# Mutations at a nanobody interface with a GFA family protein

The target is a GFA family protein from Alphaproteobacteria.

Target sequence: MRTGRCLCGSVRFAAEPRKPHIAACHCGMCRRWASGPFMAVHCRNVRFESDRHVRRFRSSDWAERGFCDRCGSTLFYHMLGSDEYGMAAGLFDDLKGLQFALQLYIDHKPDFYAFAQQTRTLTEADIVARNPGSK

Starting nanobody, numbered sequentially along the chain: QVQLVESGGGLVQAGGSLRLSCAASRSGFRADLMGWYRQAPGKQRELVADIFDNRITYYADSVKGRFTIARDNAKNTAYLQMNSLKPEDTAVYYCNADWYNPFMPELWGQGTQVTVSS

This is the structural model for those sequences.
């Protein structure tokens, strides 16, 4: 279990990473939401100390996005009907042992940035083939 | 059902080497990620190394320079070459396979014991 919090501390959580890997999502929805790629750790067993300031926005038929309603911190992407969360990587108290390993929607990445690390990359087509109901 | 079958564990003296293998039980198996975790008594299971299907690799700091992970995508097999073994490497080593599909469960092997005597 790893712990984290939003910028103002009103949202505090514990989560279990499925892998100790950070993924960056370059899709248009993530870029509008996070003002850049959404960098997350894929987690299960997410527990909030309190959900009082956790605001949820249903961003598609299959997913919701969470944010702190006090400070606006991006918190998570959640696949509805599952225990699968993308927790914003910057929220964790201790980043030791987390490795940047994966980029999603690489074909949607704008040209003005790039990461120096070599990672696994997936295009939209790769993701749709793995998750046919997802967009 | 696909099973992951581990081999190559055992007892070895410090400074020695072992090579672990993990094979999928069904042809046509393709995991996006294969890797090795270990669990020592009283400790949490920890990532040792993993390898993506494009062969990009990641290693825990404690094993960098001593361990090498590889995979044969045609055989759906992952290998862990463990050199310069230390007593601290003593653990049960588990093979793991995963996909980029949130509804598909990851697979775990049954584990193979590695014991490094001083």
């Amino acid at each position: 279990m790893r712990t984290g919090r939003c910028l103002c501390g009103s949202v505090r959580f514990a989560a279990e990473p499925r892998k100790p890997h950070i993924a960056a999502c370059h899709c248009g929805m993530c870029r509008r939401w996070a003002s850049g790629p959404f960098m997350a750790v894929h987690c299960r067993n997410v527990r909030f100390e309190s959900d009082r300031h956790v605001r949820r926005f249903r961003s598609s038929d299959w997913a919701e996005r969470g944010f702190c309603d006090r400070c606006g911190s991006t918190l998570f992407y959640h696949m509805l009907g599952s225990d699968e969360y993308g927790m914003a990587a910057g929220l964790f108290d201790d980043l030791k042992g987390l490795q940047f390993a994966l980029q999603l929607y690489i074909d949607h990445k704008p040209d003005f940035y790039a990461f120096a690390q070599q990672t696994r990359t997936l295009t939209e087509a790769d993701i749709v083939a793995r998750n046919p109901g997802s967009k | 059902q696909v099973q992951l079958v581990e081999s190559g564990g055992g007892l070895v003296q410090a400074g020695g080497s072992l090579r672990l293998s993990c094979a999928a039980s069904r042809s046509g198996f393709r995991a996006d990620l294969m890797g090795w975790y270990r669990q020592a008594p009283g400790k949490q299971r920890e990532l040792v190394a993993d390898i993506f299907d494009n062969r990009i690799t990641y290693y825990a700091d404690s094993v960098k320079g001593r361990f090498t992970i590889a995979r044969d995508n045609a055989k759906n097999t992952a290998y862990l070459q463990m050199n310069s073994l230390k007593p601290e490497d003593t653990a049960v080593y588990y093979c793991n396979a995963d996909w980029y599909n949130p509804f598909m469960p990851e697979l775990w092997g049954q584990g193979t014991q590695v014991t490094v005597s001083s």

All structures and binding changes described here come from computational prediction, and none is measured.

## 1. Candidate with D50G, Y58F, Y59H and Y100F

Mutating CDR2 with D50G, Y58F and Y59H, and CDR3 with Y100F, makes predicted binding far weaker. In the starting design, which is the baseline, Asp50 hydrogen-bonds to target His21. The binder's Tyr58 rests against target His21 and Gln99, its Tyr100 meets target Leu102 and Leu122, and its Tyr59 makes no consistent contact. The candidate cannot be placed reliably on the target. Glycine has no side chain to bond with His21, a plausible but untested cause.

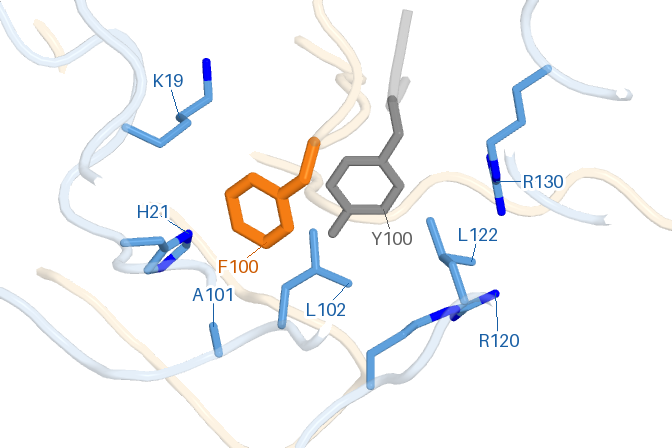
Y100F is shown with the old side chain in gray, the new one in orange and target residues, including Leu102 and Leu122, in blue. Throughout, dashed lines are the polar contacts of just the one model drawn; the text follows the consensus of the predictions, so the two can differ.

## 2. Candidate with D53G, D98E, Y100F and F103M

With D53G, D98E, Y100F and F103M, the design ranks far worse. In the baseline, binder Asp53 forms a salt bridge with target Arg120, Asp98 pairs with target Arg18 and Lys19, and Phe103 lies against target Met79. No dependable binding geometry emerges for the candidate. Removing the negative charge beside Arg120 may matter, but cannot be separated from the other mutations.

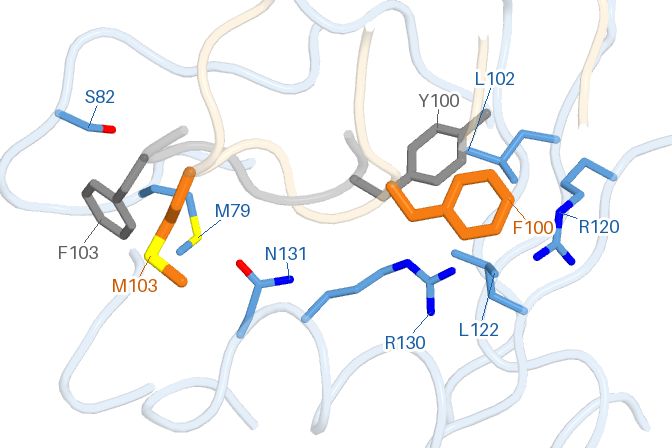
Y100F and F103M are laid onto the baseline pose near target Met79, Leu102 and Leu122.

## 3. Candidate with F52A, Y58H, Y100N and E106A

The set F52A, Y58H, Y100N and E106A is predicted to diminish binding sharply. It removes the binder's Phe52 ring from target Ala101 and Arg120, shrinks both tyrosines, and deletes the carboxylate linking binder Glu106 to target Lys19 and Arg44. The resulting pose is uncertain, perhaps because so much contact surface goes at once. The starting design remains the baseline.

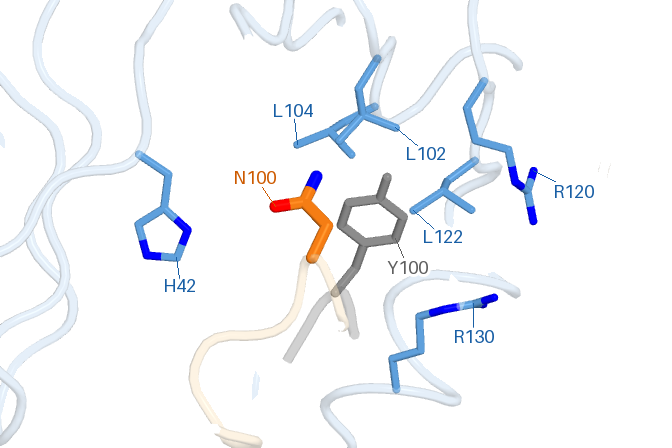
Y100N is superimposed on the baseline pose near target Leu102, Leu122 and Arg130.

## 4. Candidate with F29K, Y58F, N101T and E106D

Under F29K, Y58F, N101T and E106D, the modelled interaction gets stronger. Without its hydroxyl, the binder's ring at 58 leaves target His21 and lies along target Gln99, Phe100 and Ala101, which may offer a better nonpolar fit. Elsewhere, binder Leu33 reaches His21 and Pro102 reaches target Asn131.

Some polar contacts recede: binder Thr101 lacks the asparagine's hydrogen bond to the target Arg130 backbone, and the shorter Asp106 keeps Lys19 but loses Arg44. Position 29 in CDR1 has no regular contact before or after. All four mutations enter the baseline, with their individual contributions unresolved.

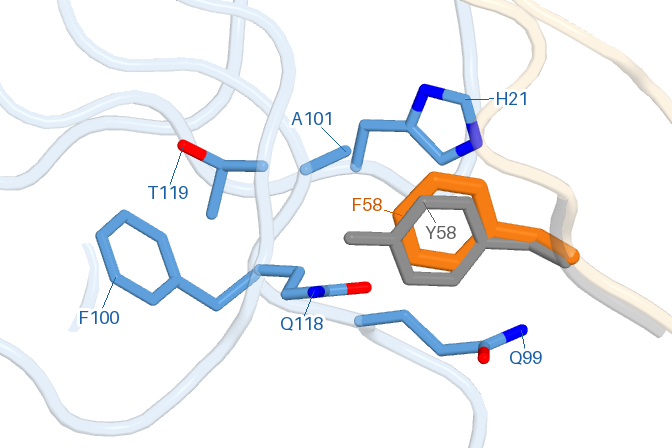
Y58F is shown beside target His21, Gln99, Phe100 and Ala101.

## 5. Candidate with D50N and N96Y

Pairing D50N with N96Y leaves predicted binding much weaker. Both original side chains make hydrogen bonds, binder Asp50 to target His21 and binder Asn96 to target Lys19. The candidate has no trustworthy pose. Asparagine keeps the size of aspartate but drops its charge, while tyrosine is much bulkier than the residue it replaces, so either could upset this polar patch.

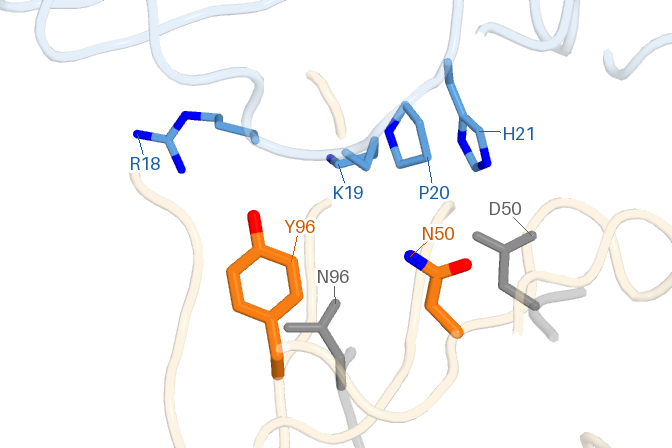
D50N and N96Y appear near target Lys19, Pro20 and His21.

## 6. Candidate with L33Y and D98E

The L33Y and D98E candidate ranks far below the baseline. Binder Tyr33 touches target Lys19 and His21 as leucine does, and Glu98 retains the salt bridges to Arg18 and Lys19, though not the close packing against Lys19. Binder Met104 loses its backbone hydrogen bond to Arg18, while Asp106 gains a salt bridge there. Crowding by the larger side chains is possible, but these modest shifts do not explain so large a drop.

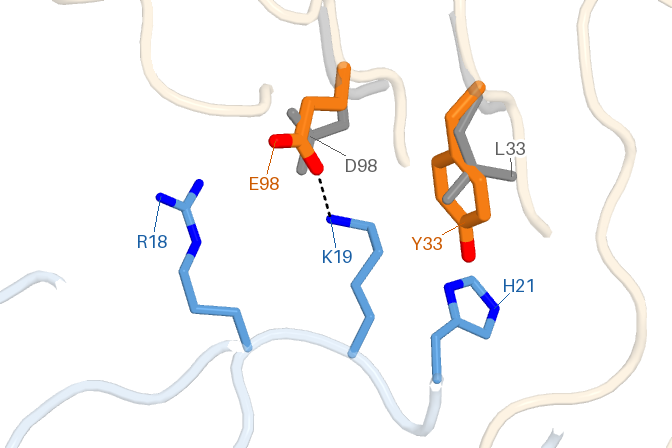
D98E and L33Y are drawn with target Arg18, Lys19 and His21.

## 7. Candidate with D53Q, Y59N, N96W and F103L

Combining D53Q, Y59N, N96W and F103L greatly weakens the modelled interaction, and the placement becomes unreliable. Binder Gln53 lacks the charge to pair with target Arg120, and Trp96 puts a large ring where asparagine bonds to target Lys19. These seem likelier causes than losing binder Tyr59, which only grazes target Gln99. Trimming the binder's Phe103 beside target Met79 and Ser82 could also contribute.

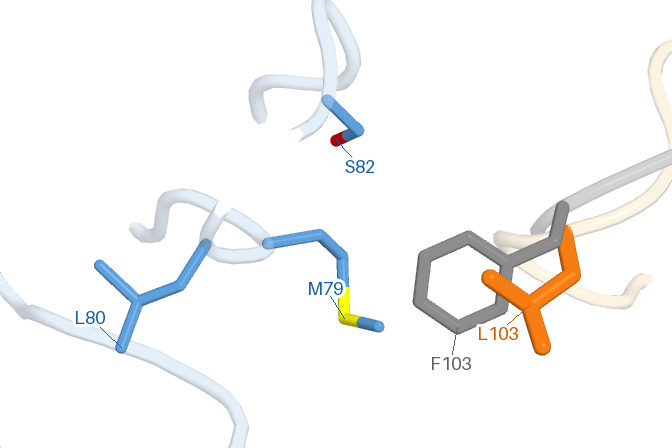
F103L is shown near target Met79, Leu80 and Ser82.

## 8. Candidate with D50N, D53A, W99Y and P102L

Predicted binding falls steeply with D50N, D53A, W99Y and P102L. In the baseline, binder Trp99 only brushes target Arg130, while Pro102 sits against target Met79 and Asn131. New contacts cannot be read from the uncertain pose. Neutralizing both CDR2 aspartates, the partners of target His21 and Arg120, is a reasonable suspect.

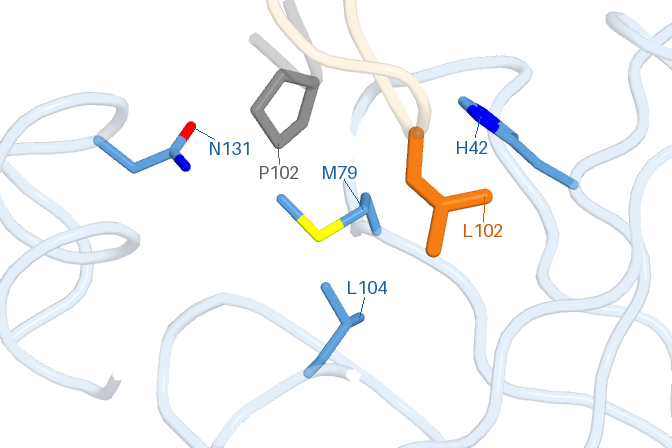
P102L is overlaid on the baseline pose near target Met79 and Asn131.

## 9. Candidate with R55G and T57A

The CDR2 mutations R55G and T57A are predicted to boost binding. Neither position contacts the target consistently, before or after, so direct interactions do not explain the gain. Glycine might ease the loop's turn, or removing a positive charge might suit a target surface rich in arginine. Both mutations join the baseline.

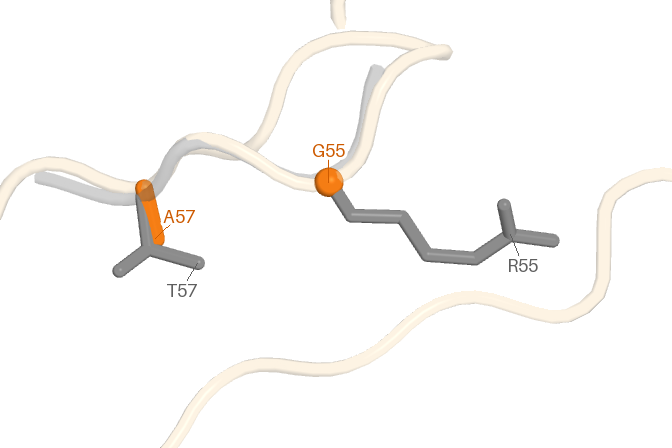
R55G and T57A are shown with no target residue close enough to draw.

## 10. Candidate with F52Y, I56V, F58Y and D106E

Introducing F52Y, I56V, F58Y and D106E makes the design rank much worse. Binder Tyr52 adds a hydrogen bond to target His21, Val56 keeps isoleucine's contacts with target Gln118 and Thr119, and Glu106 regains target Arg44. Binder Tyr100 also settles against target Leu122. However, the binder's Tyr58 loses target Phe100 and Ala101, retaining only Gln99. That loss may contribute, and the added polar contacts evidently do not ensure a better prediction.

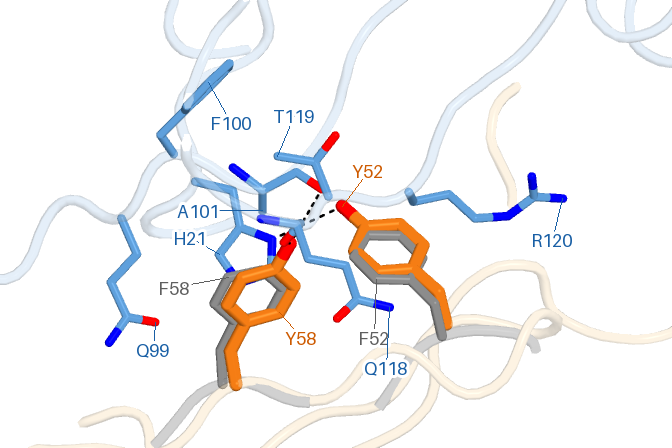
F58Y and F52Y appear with target His21, Gln99, Phe100, Ala101 and Arg120.

## 11. Candidate with D53L, N54S, F58Y and F103L

The modelled interaction becomes far weaker with D53L, N54S, F58Y and F103L. Here binder Tyr58 keeps the phenylalanine's contacts and adds a hydrogen bond to the target Phe100 backbone, so lost packing at 58 is not the explanation. Binder Leu53 gives up the salt bridge to target Arg120, Ser54 scarcely reaches that arginine, and Leu103 leaves target Met79 and Ser82. Binder Asp32 picks up Arg120, apparently without making up for these losses.

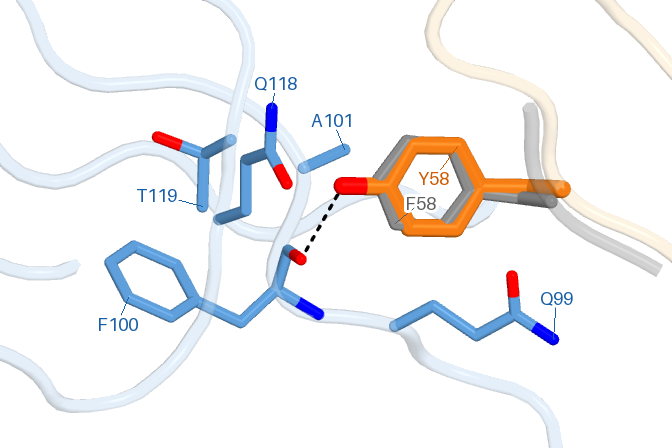
F58Y is drawn alongside target Gln99, Phe100 and Ala101.

## 12. Candidate with D53Y, N54T, F58Y and D106S

A candidate carrying D53Y, N54T, F58Y and D106S ranks far worse and finds no convincing orientation. It removes the binder carboxylates that pair with target Arg120 and Lys19, and alters Asn54, which also leans on Arg120. Neutral replacements cannot form those salt bridges, which may account for the decline. The baseline stays that of candidate 9.

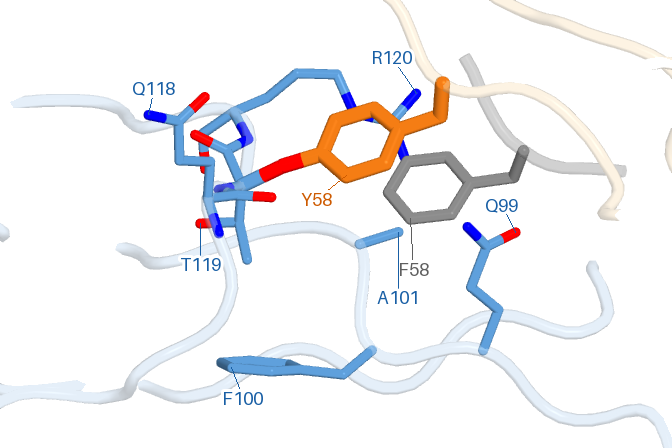
F58Y is shown among target Gln99, Phe100, Ala101 and Gln118.

## 13. Candidate with L33W, F58W, M104D and D106E

Together, L33W, F58W, M104D and D106E are predicted to diminish binding substantially. Binder Trp33 hydrogen-bonds to target His21 but leaves Lys19, while Trp58 bonds to target Gln99 but leaves target Phe100 and Ala101. Binder Asp104 loses the backbone bond to target Arg18, and Glu106 loses the Lys19 salt bridge. Binder Phe52 also parts from His21, and the Tyr59 backbone from Gln99. The spread of losses suggests that the bulky rings may displace their neighbours.

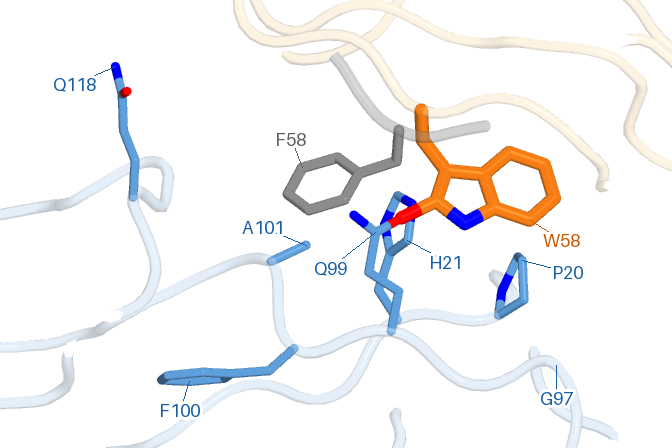
F58W appears near target His21, Gln99, Phe100 and Ala101.

## 14. Candidate with N54D, Y100L, P102T and F103K

With N54D, Y100L, P102T and F103K, predicted binding is stronger. The binder's CDR3 trades its contacts with target Met79 and Ser82 for hydrogen bonds near the target's C-terminus. Binder Thr102 bonds to Asn131 through both backbone and side chain, which proline cannot do as a donor. Lys103 lies along target Asn131 and Pro132 and bonds to the Pro132 backbone, while the unchanged Thr101 now bonds to the Arg130 backbone.

Binder Asp54 stays against target Arg120, where its charge may help, and Leu100 makes only glancing contact, like the tyrosine it replaces. The new network plausibly outweighs the loss of binder Phe52's contact with His21 and Met104's bond to Arg18. All four mutations pass into the baseline.

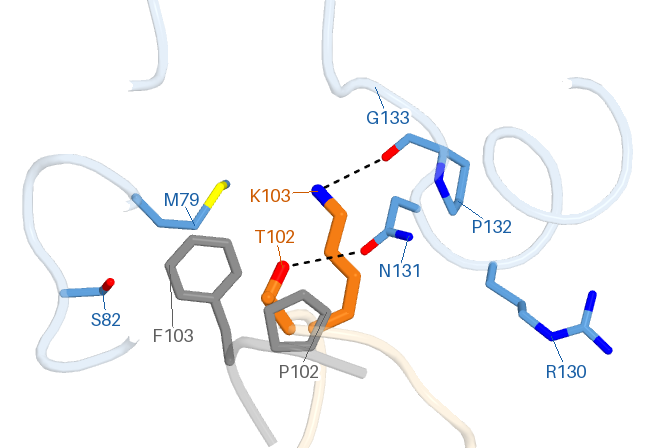
P102T and F103K are shown with target Met79, Arg130, Asn131 and Pro132.

## 15. Candidate with T101N and T102H

T101N and T102H leave predicted binding essentially unchanged. Binder Asn101 keeps the bond to the target Arg130 backbone but loses threonine's other contacts, while His102 preserves the Asn131 bonds and reaches target Met79. The binder's Leu100 backbone gains Asn131 and Asp106 gains Arg18, but Lys103 loosens against Asn131 and Pro132. Gains and losses appear to balance, and the baseline is retained.

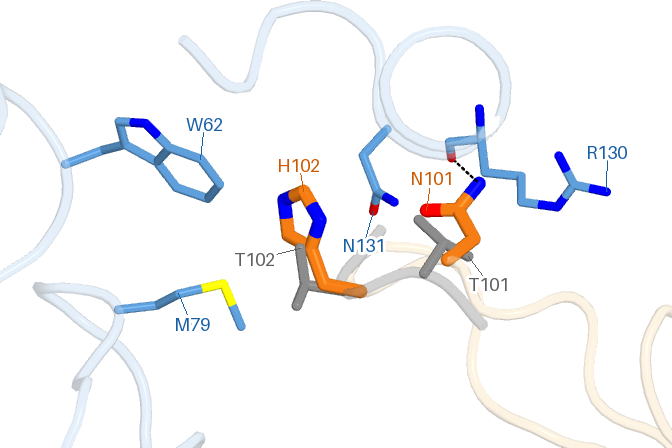
T102H and T101N are drawn near target Met79, Arg130 and Asn131.

## 16. Candidate with D32F, D98Y, L100F and T102N

The combination D32F, D98Y, L100F and T102N ranks about level with the baseline. Binder Phe32 exchanges a salt bridge to target Arg130 for contact with Arg120 and Leu122, and Tyr98 stays against target Lys19 without aspartate's salt bridges. The binder's Phe100 nestles among target Leu104, Leu122, Ile127 and Arg130, and Asn102 keeps only the backbone bond to Asn131.

Binder Asp53 and Asp106 take up target Arg130 and Arg18, respectively, although Thr101 and Lys103 lose some contacts. Added nonpolar burial and substitute charge pairs may offset the losses. These mutations are not carried forward.

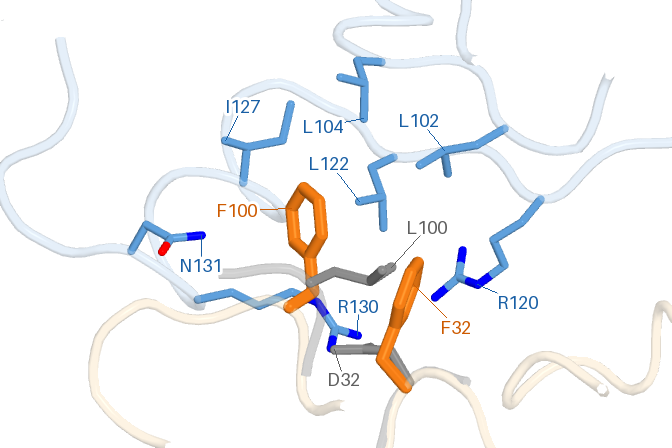
L100F and D32F appear among target Leu104, Arg120, Leu122, Ile127 and Arg130.

## The final design and the target's preferences

Candidate 14 is the best design overall. It ranks far better than the starting nanobody and has a confidently predicted interface, carrying F29K, N54D, R55G, T57A, Y58F, Y100L, N101T, P102T, F103K and E106D.

Final sequence: QVQLVESGGGLVQAGGSLRLSCAASRSGKRADLMGWYRQAPGKQRELVADIFDDGIAFYADSVKGRFTIARDNAKNTAYLQMNSLKPEDTAVYYCNADWLTTKMPDLWGQGTQVTVSS

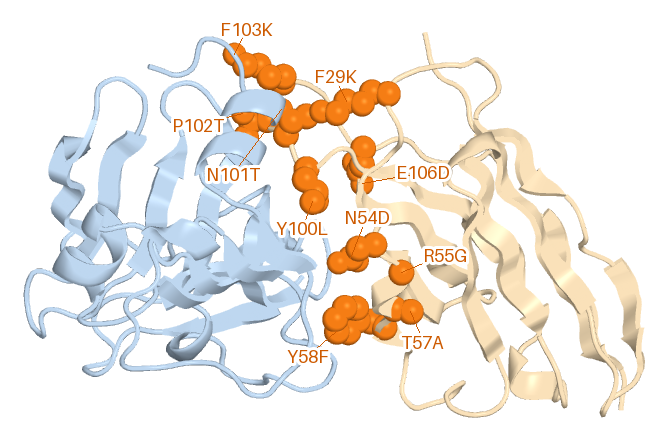
The final complex shows the target in pale blue, the binder in pale orange and the side chains that differ from the start as orange spheres.

Because mutations always arrive in groups, preferences at single positions are inferences. The predictions favor acidic and small polar binder residues opposite the target's basic and histidine side chains: Asp50 at His21, Asp53 at Arg120, Asn96 at Lys19, and Asp106 at Lys19 and Arg44. Binder Asp32 and Asp98 also form salt bridges, but aromatic replacements are tolerated in a candidate where other acids take over some of their partners.

For packing, the predictions favor moderately sized nonpolar binder residues: Leu33 against target Lys19 and His21, Phe52 against Ala101 and Arg120, Ile56 against Gln118 and Thr119, and Phe58 along target Gln99 to Ala101. Framework Tyr37 and Leu47 cover target Pro20. At binder positions 101 to 103, polar residues able to hydrogen-bond with target Arg130 to Pro132 fare well, with some latitude in identity. Small residues at 55 and 57 are favored despite lying off the interface.

The predictions argue against removing the charge at binder positions 50 or 53, placing aromatic rings at 33 or 96, and replacing Phe58 with tyrosine or tryptophan, since every candidate that does so ranks far worse than its baseline.